# Shaping a minibinder against a Salibaculum response regulatory domain

Our target was a response regulatory domain-containing protein from Salibaculum.

Target sequence: MFNVFDGPDAKCIILSSRPFVLDSLRDLLEQNEAELVQVTDYTALDRTLRCDPEVNFVIIDLDSFDSVISQFESLSRMRVAHCDRPTILLSEEFETDEFGTHRKMLGDISLRVPVLHASLEIALLQAPVNNLEWRKHLDAVPSAPDLAQSAQHEAIGYMHA

Starting minibinder: GVDEFREIVRKFFELLIRYLEKKAKRSKGSLREIIRLAIKSLKIMLKKLGKFKRYEELRAIFDKLYQVLLQFADTDDPDFQEAFRFYEENR

Computed backbone of the complex, before any changes:
């Protein structure tokens, strides 16, 4: 079990409607004694995060939805509203795993699908590091319009990468 | 082989941690806090490095460590330069 904070074991929530992604992540997380809860839309994700402070990782399967722009708007709002929850993005369209803060407005880590065991373990350790950087960034940039503009720029970069 | 590459990855962990410990000491506020958390995470992973039996797993870890090095880059620091060259020689 990878827990860089003094606290309970990892409890992950995944937004995904794709069974093979869910099954593979469940297998990997169980090997690390981590709990996984599934939701299928951003409304359910938001509600669960509001109601359960024990969820300490958010995993977003970007390939669950066809609407790229609408999804990124929902995701950026969640990043501000639940800024204390490290967020890992998944997509088959990522060329490589990204463990730096390249897409900080959208997530803390980006992993290529299919997810490698080592990549997930590193992500669980590094996402809190990047999330602390994200939270400090939010303290310095309080304006919602500025954050929305930055999130849209990062989403456009994703689409044209 | 795989065992030889694991030792390359282990050496890179050691170089990176050494650099980051020095950088944390000369950093203040939020940056110091972030770097100290990163060091803690790296030390946990280093202890578990032996569990990874496959080259592709070790390669993913190796390339990830490079991203961490760049995240906290100080290009004038000799320890940074040593870690950077070590990655380039073994990439």
């Amino acid at each position: 079990m990878f827990n860089v904070f003094d606290g309970p074991d990892a409890k992950c929530i995944i937004l995904s409607s794709r069974p093979f992604v869910l099954d593979s992540l469940r297998d990997l997380l169980e090997q690390n004694e981590a709990e996984l809860v599934q939701v299928t839309d951003y409304t359910a994700l938001d509600r669960t995060l509001r109601c359960d402070p024990e969820v300490n990782f958010v995993i977003i399967d970007l390939d669950s939805f066809d609407s790229v722009i609408s999804q990124f708007e929902s995701l950026s709002r969640m990043r501000v509203a639940h800024c204390d929850r490290p967020t890992i993005l998944l997509s088959e369209e990522f060329e490589t795993d990204e463990f730096g803060t390249h897409r900080k407005m959208l997530g803390d880590i980006s992993l290529r699908v299919p997810v490698l065991h080592a990549s997930l373990e590193i992500a669980l350790l590094q996402a809190p590091v990047n999330n602390l950087e994200w939270r400090k960034h939010l303290d310095a940039v309080p304006s919602a319009p500025d954050l929305a503009q930055s999130a849209q720029h990062e989403a456009i970069g994703y689409m044209h990468a | 082989g795989v065992d030889e590459f694991r030792e390359i990855v282990r050496k890179f962990f050691e170089l990176l941690i050494r650099y980051l410990e020095k950088k944390a000491k000369r950093s203040k506020g939020s940056l110091r806090e972030i770097i100290r958390l990163a060091i803690k995470s790296l030390k946990i992973m280093l202890k578990k490095l032996g569990k990874f039996k496959r080259y592709e797993e070790l390669r993913a870890i190796f390339d990830k460590l490079y991203q961490v090095l760049l995240q906290f880059a100080d290009t004038d620091d000799p320890d940074f330069q040593e870690a950077f060259r070590f990655y380039e020689e073994n990439r």

Every structure and binding effect you will meet here was computed, and none was measured.

## 1. Lys48→Trp and Gln71→Val

We began with Lys48→Trp in the binder's second helix and Gln71→Val in its third. The predicted effect was negative. Neither this candidate nor the starting design had a reliable placement on the target, so contacts could not tell us why. The starting design remained the incumbent, our best so far.

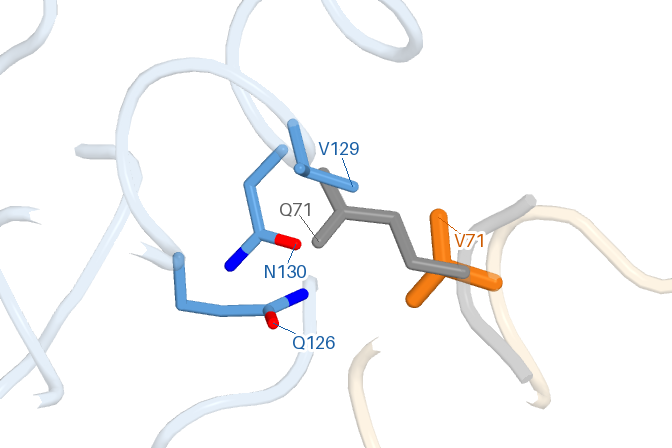
Gln71→Val near target Gln126, Val129 and Asn130, with the old binder laid onto the new pose, the old side chain gray, the new one orange and target residues blue. Dashes in these pictures mark polar contacts in a single prediction; the text counts only contacts that most of the models share.

## 2. Ser30→Asp

Next, Ser30→Asp put a negative charge in helix 2. The candidate came out behind in the prediction and was dropped. Its position on the target was again uncertain, leaving no interaction to blame.

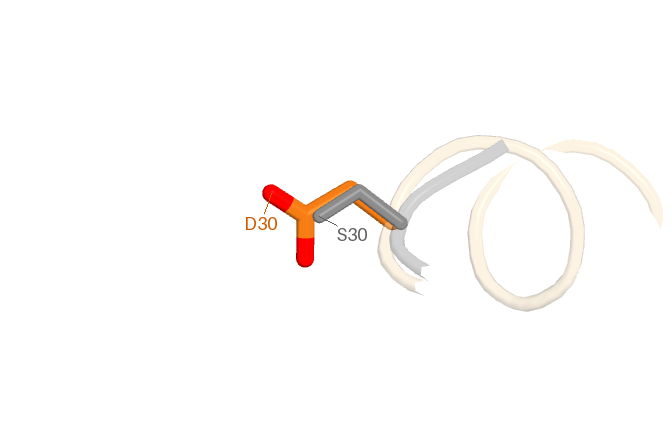
Ser30→Asp, with the old binder laid onto the new pose and no target residue near enough to draw.

## 3. Ile44→Arg, Lys48→Glu and Glu57→Asn

Ile44→Arg and Lys48→Glu in helix 2, together with Glu57→Asn in helix 3, gave a poorer predicted binder. All three altered charge, but we still had no trustworthy complex to interpret. The incumbent stayed.

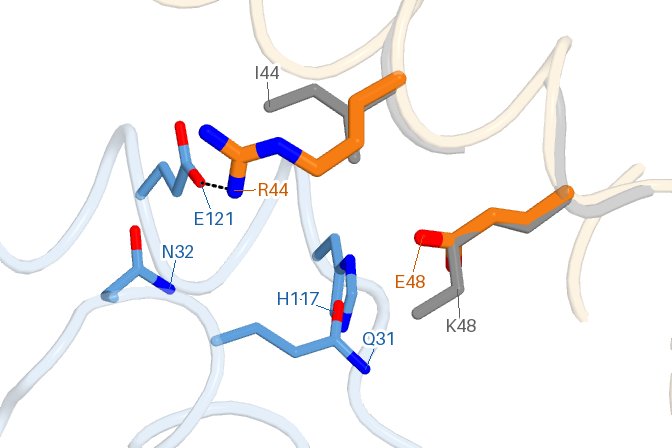
Ile44→Arg and Lys48→Glu near target Gln31, Asn32, His117 and Glu121, with the old binder laid onto the new pose.

## 4. Glu33→Leu and Lys64→Leu

With Glu33→Leu in helix 2 and Lys64→Leu in helix 3, the candidate came out ahead in the prediction and became the incumbent. Now we had a credible pose. Leu33 rested against the target's Leu132, while Leu64 nestled among its Phe99, Ile122 and Gln126. Charged side chains are costly to bury against largely nonpolar surfaces, so leucine plausibly suited these sites better, though we could not divide the credit.

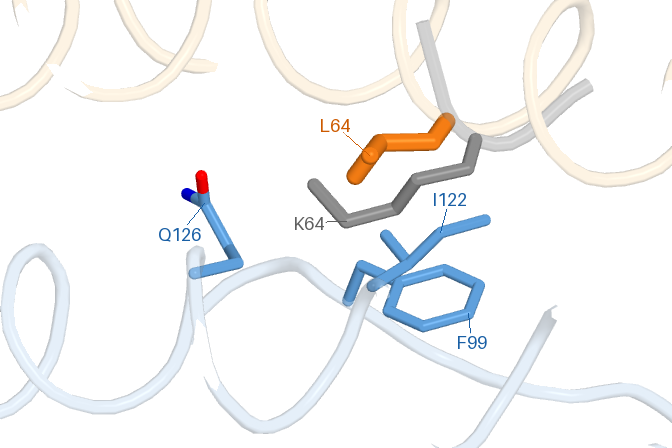
Lys64→Leu beside target Phe99, Ile122 and Gln126.

## 5. Leu37→Ile, Glu56→Pro and Glu57→Met

Then came Leu37→Ile in helix 2, with Glu56→Pro and Glu57→Met in helix 3. The predicted effect was strongly negative, and we kept the incumbent. There, Leu37 lay against target Val129 and Leu132, Glu56 grazed target Leu116, and Glu57 met target Ala118. The candidate had no dependable pose. Proline may have disturbed the helix, or isoleucine's branching may have spoiled the fit, but no replacement was isolated.

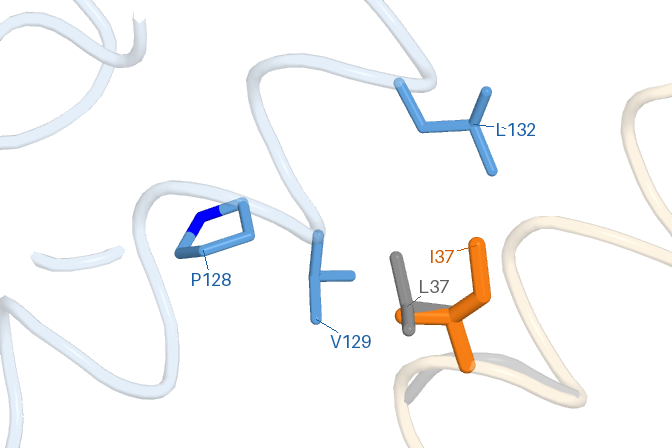
Leu37→Ile near target Pro128, Val129 and Leu132, with the variant laid onto the earlier design's pose.

## 6. Ser30→Asp, Lys48→Arg and Phe84→Met

Ser30→Asp and Lys48→Arg in helix 2, plus Phe84→Met in helix 4, made a better predicted binder, and all three were carried forward. Ser30 had already touched the target's Lys136, and aspartate added a salt bridge. Position 48 moved from target Phe2 to light contact with Phe5 and Leu125, while position 84 had no consistent contact in either form. Binder Ser41 and Glu56 also settled against target Leu125 and Leu116, respectively.

Remember that Asp30 alone had set the starting design back. Perhaps its charge could help only once the binder had a defined pose, although the other replacements could also explain the gain.

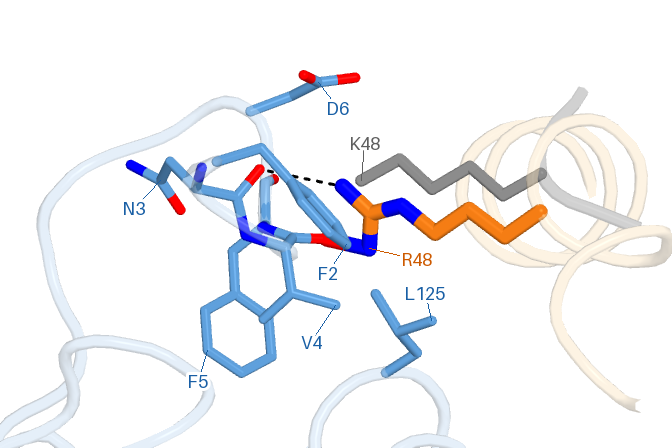
Lys48→Arg near target Phe2, Phe5 and Leu125.

## 7. Ile61→Thr

A single replacement in helix 3, Ile61→Thr, left the candidate far behind in the prediction. Ile61 had pressed against the target's Ile122, and with threonine the pose became uncertain. The two side chains branch similarly, but threonine is smaller and carries a hydroxyl, which suggested that this spot needed nonpolar bulk. Isoleucine stayed.

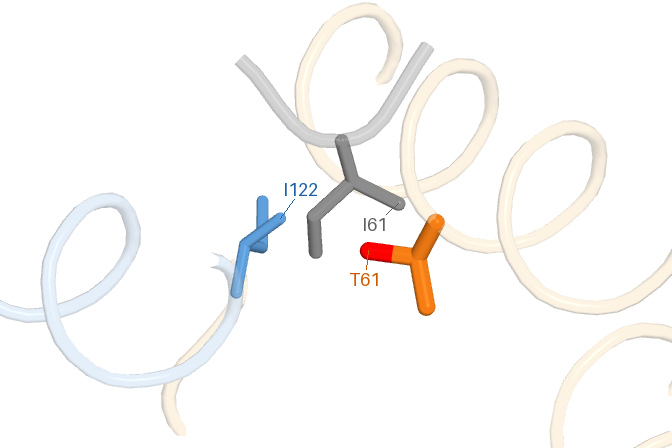
Ile61→Thr beside target Ile122.

## 8. Met45→Glu and Lys51→Asp

After Met45→Glu and Lys51→Asp, both in helix 2, the candidate was expected to be a much weaker binder, and we set it aside. Met45 had covered target Ile122 and Leu125, and Lys51 had formed a salt bridge with target Glu121. No reliable pose remained. One new acid would have faced a hydrophobic patch and the other a like charge, so either could have been responsible.

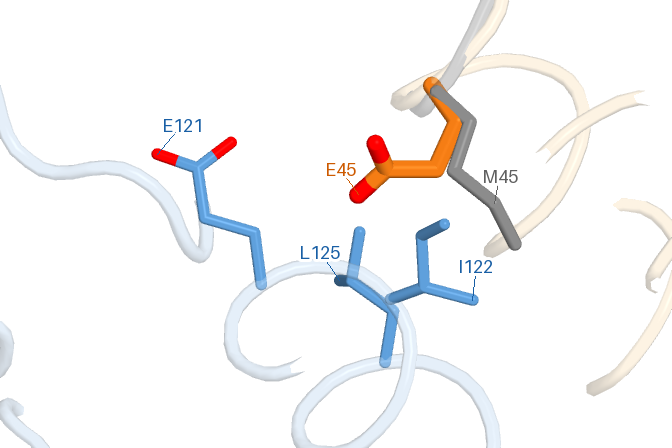
Met45→Glu near target Glu121, Ile122 and Leu125, with the variant laid onto the earlier design's pose.

## 9. Leu64→Trp

Back in helix 3, Leu64→Trp had a strongly positive predicted effect and gave us a new incumbent. Tryptophan kept leucine's contacts with target Phe99, Ile122 and Gln126, and added a hydrogen bond to Gln126. Its broad ring, with a nitrogen able to donate such a bond, apparently suited this partly polar site.

Notice that helix 2 responded too. Binder Ile44 reached target Phe5, Met45 met target Glu121, and Arg48 formed a salt bridge with that same glutamate. One replacement seemed to have seated both helices better.

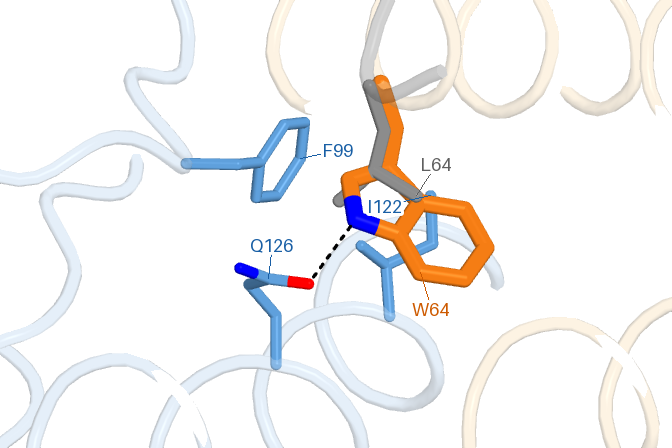
Leu64→Trp among target Phe99, Ile122 and Gln126.

## 10. Leu33→Asp, Phe52→Trp and Glu57→Asp

This candidate combined Leu33→Asp in helix 2, Phe52→Trp in the following loop and Glu57→Asp in helix 3. It drew about level in the prediction, so the incumbent held. Position 33 only brushed target Leu132 in either form. Trp52 added target His117 to phenylalanine's contacts with Ala118 and Glu121. Asp57 stayed against target Ala118, hydrogen-bonded to its backbone and reached Leu116, while binder Ile61 also met Ala118. These extra contacts brought no clear net benefit.

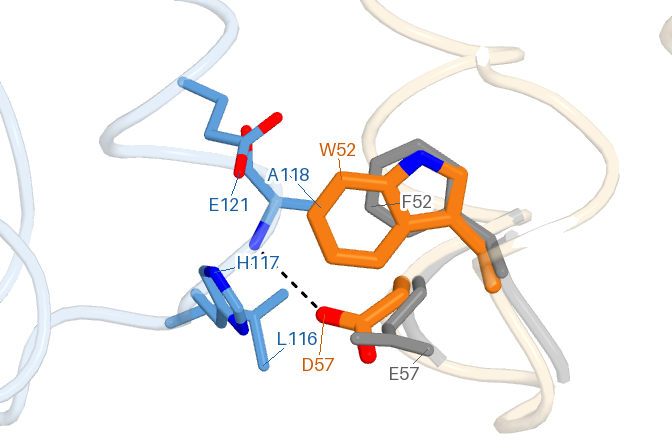
Phe52→Trp and Glu57→Asp beside target Leu116, His117, Ala118 and Glu121.

## 11. Ile34→Val and Gln71→Asn

Ile34→Val in helix 2 and Gln71→Asn in helix 3 each shortened a side chain by one carbon. The result was a poorer predicted binder, which was not kept. Ile34 had leaned on target Leu132 and Glu133, whereas valine only skimmed Val129 and Lys136. Gln71 had hydrogen-bonded to target Gln126, Asn130 and Glu133, but asparagine held no lasting contact, probably for lack of reach.

Despite gains around target His117 and Ala118, binder Leu37 and Ala38 lost target Val129, and Ser41 lost its hydrogen bond to the backbone of target Leu125.

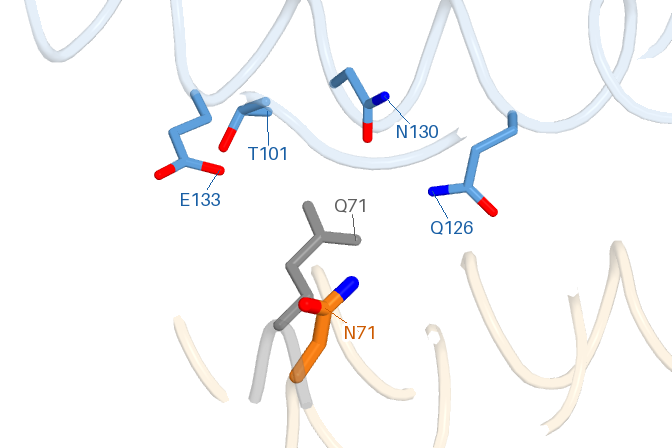
Gln71→Asn near target Thr101, Gln126, Asn130 and Glu133.

## 12. Ala38→Phe, Glu57→Met and Ile61→Met

With Ala38→Phe in helix 2, and Glu57→Met and Ile61→Met in helix 3, the candidate fell far behind in the prediction and was discarded. The original residues had touched target Val129, Ala118 and Ile122, respectively, and now the pose was unreliable. Phenylalanine may have been too large for alanine's place, or flexible methionine a poor substitute for isoleucine. Met57 had also appeared in the fifth candidate's setback, but never alone.

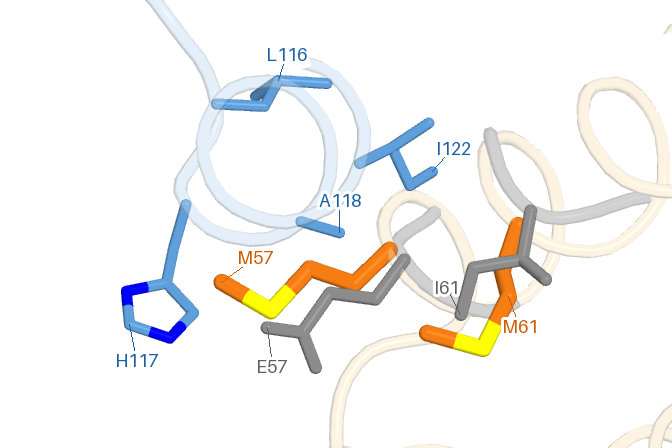
Glu57→Met and Ile61→Met near target Leu116, His117, Ala118 and Ile122.

## 13. Ile34→Asn and Gln71→Arg

For Ile34→Asn and Gln71→Arg, the predicted effect was negative, and the incumbent stood. Asn34 gave up target Leu132 and only grazed Glu133. Arg71 kept a hydrogen bond to target Asn130 and formed a salt bridge with Glu133, but lost Gln126. Binder Leu37 left target Met1, and the Ala38 contact and Ser41 hydrogen bond disappeared again, despite gains around target His117 and Ala118. So a new salt bridge was not enough, possibly because helix 2 had loosened.

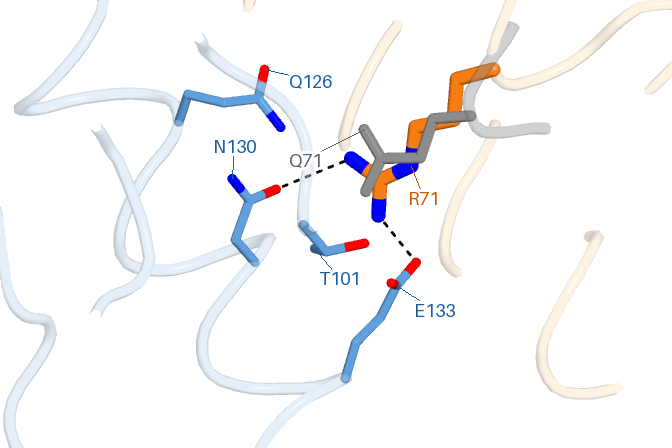
Gln71→Arg near target Thr101, Gln126, Asn130 and Glu133.

## 14. Leu37→Pro, Glu56→Lys and Gln67→Leu

Leu37→Pro in helix 2, with Glu56→Lys and Gln67→Leu in helix 3, was expected to give a weaker binder and was not adopted. Leu37 had spanned target Met1, Pro128, Val129 and Leu132, of which proline retained only Met1. Position 56 stayed against target Leu116. Leu67 touched target Phe99 and Gly100, but could not make glutamine's hydrogen bond to the Phe99 backbone.

Binder Lys40 gained a salt bridge with target Asp6, yet Asp30 and Ile34 lost packing contacts, as they might if proline had distorted their helix.

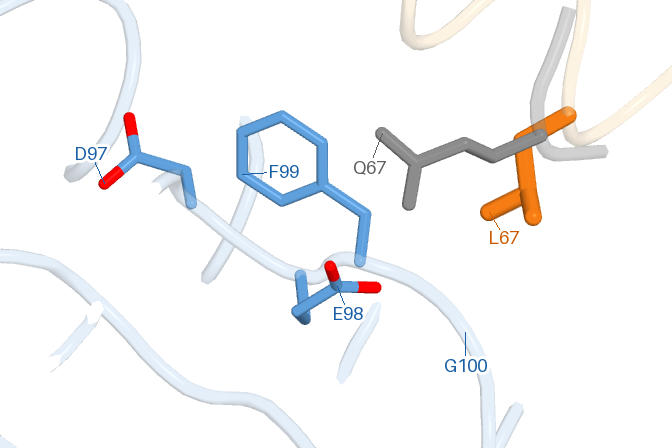
Gln67→Leu beside target Asp97, Glu98, Phe99 and Gly100.

## 15. Ala38→Pro and Arg48→His

Two replacements in helix 2, Ala38→Pro and Arg48→His, produced a much poorer predicted binder, so we stayed with the incumbent. Ala38 had sat against target Val129, while Arg48 lay along target Phe5 and paired with Glu121. The candidate lacked a convincing pose. Proline could have bent the helix, and histidine, shorter and mostly neutral, was unlikely to preserve the salt bridge.

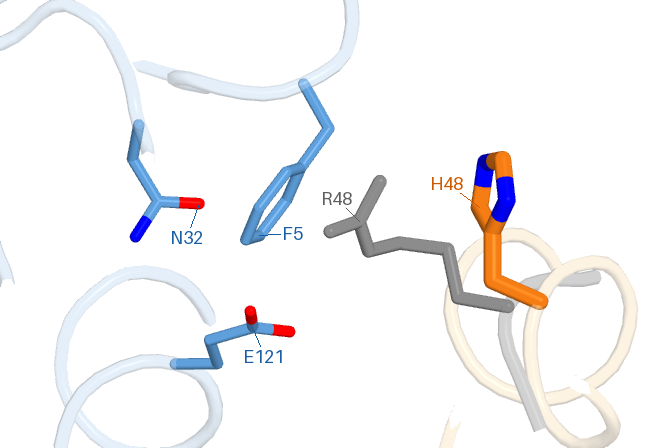
Arg48→His near target Phe5, Asn32 and Glu121, with the variant laid onto the earlier design's pose.

## 16. Leu33→Tyr

Leu33→Tyr, in helix 2, left predicted binding essentially unchanged, and leucine was retained. Tyrosine made fuller contact with target Leu132, which leucine had only brushed. Taken with the earlier aspartate, this suggested a tolerant position at the rim of the interface.

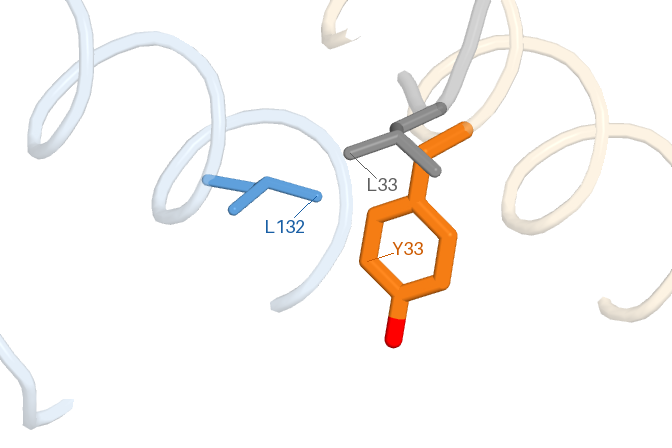
Leu33→Tyr beside target Leu132.

## What this target wants

The best design was the ninth candidate, with a confidently modelled interface and far better predicted binding than the start. It carried Ser30→Asp, Glu33→Leu, Lys48→Arg, Lys64→Trp and Phe84→Met.

Final minibinder: GVDEFREIVRKFFELLIRYLEKKAKRSKGDLRLIIRLAIKSLKIMLKRLGKFKRYEELRAIFDWLYQVLLQFADTDDPDFQEAMRFYEENR

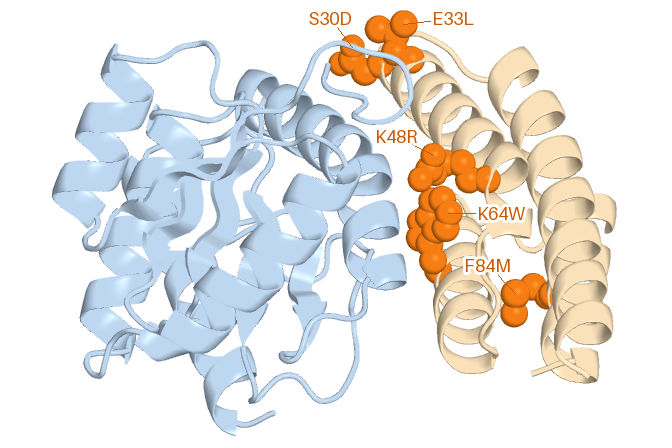
The whole final complex, with the target pale blue, the binder pale orange and side chains that differ from the start shown as orange spheres.

So what should we take away? The predictions favor two helices presenting a hydrophobic core. The clearest evidence concerned binder Trp64, which combined bulk against target Phe99 and Ile122 with a hydrogen bond to Gln126, and Ile61, which supplied nonpolar contact with target Ile122. Grouped replacements also supported keeping binder Ile34, Leu37, Ile44 and Met45 hydrophobic, and Ala38 small against target Val129.

Around that core, the predictions favor matched polar partners: binder Arg48 and Lys51 for target Glu121, Asp30 for target Lys136, Gln67 for the target's Phe99 backbone, and Gln71 for target Gln126, Asn130 and Glu133. Position 33 appeared flexible once the interface was established.

They argue against polar replacements in the core, acids facing target Glu121, shortened side chains at binder positions 34 and 71, and prolines in the contacting helices. Most of those warnings came from combined replacements, and all await experiment.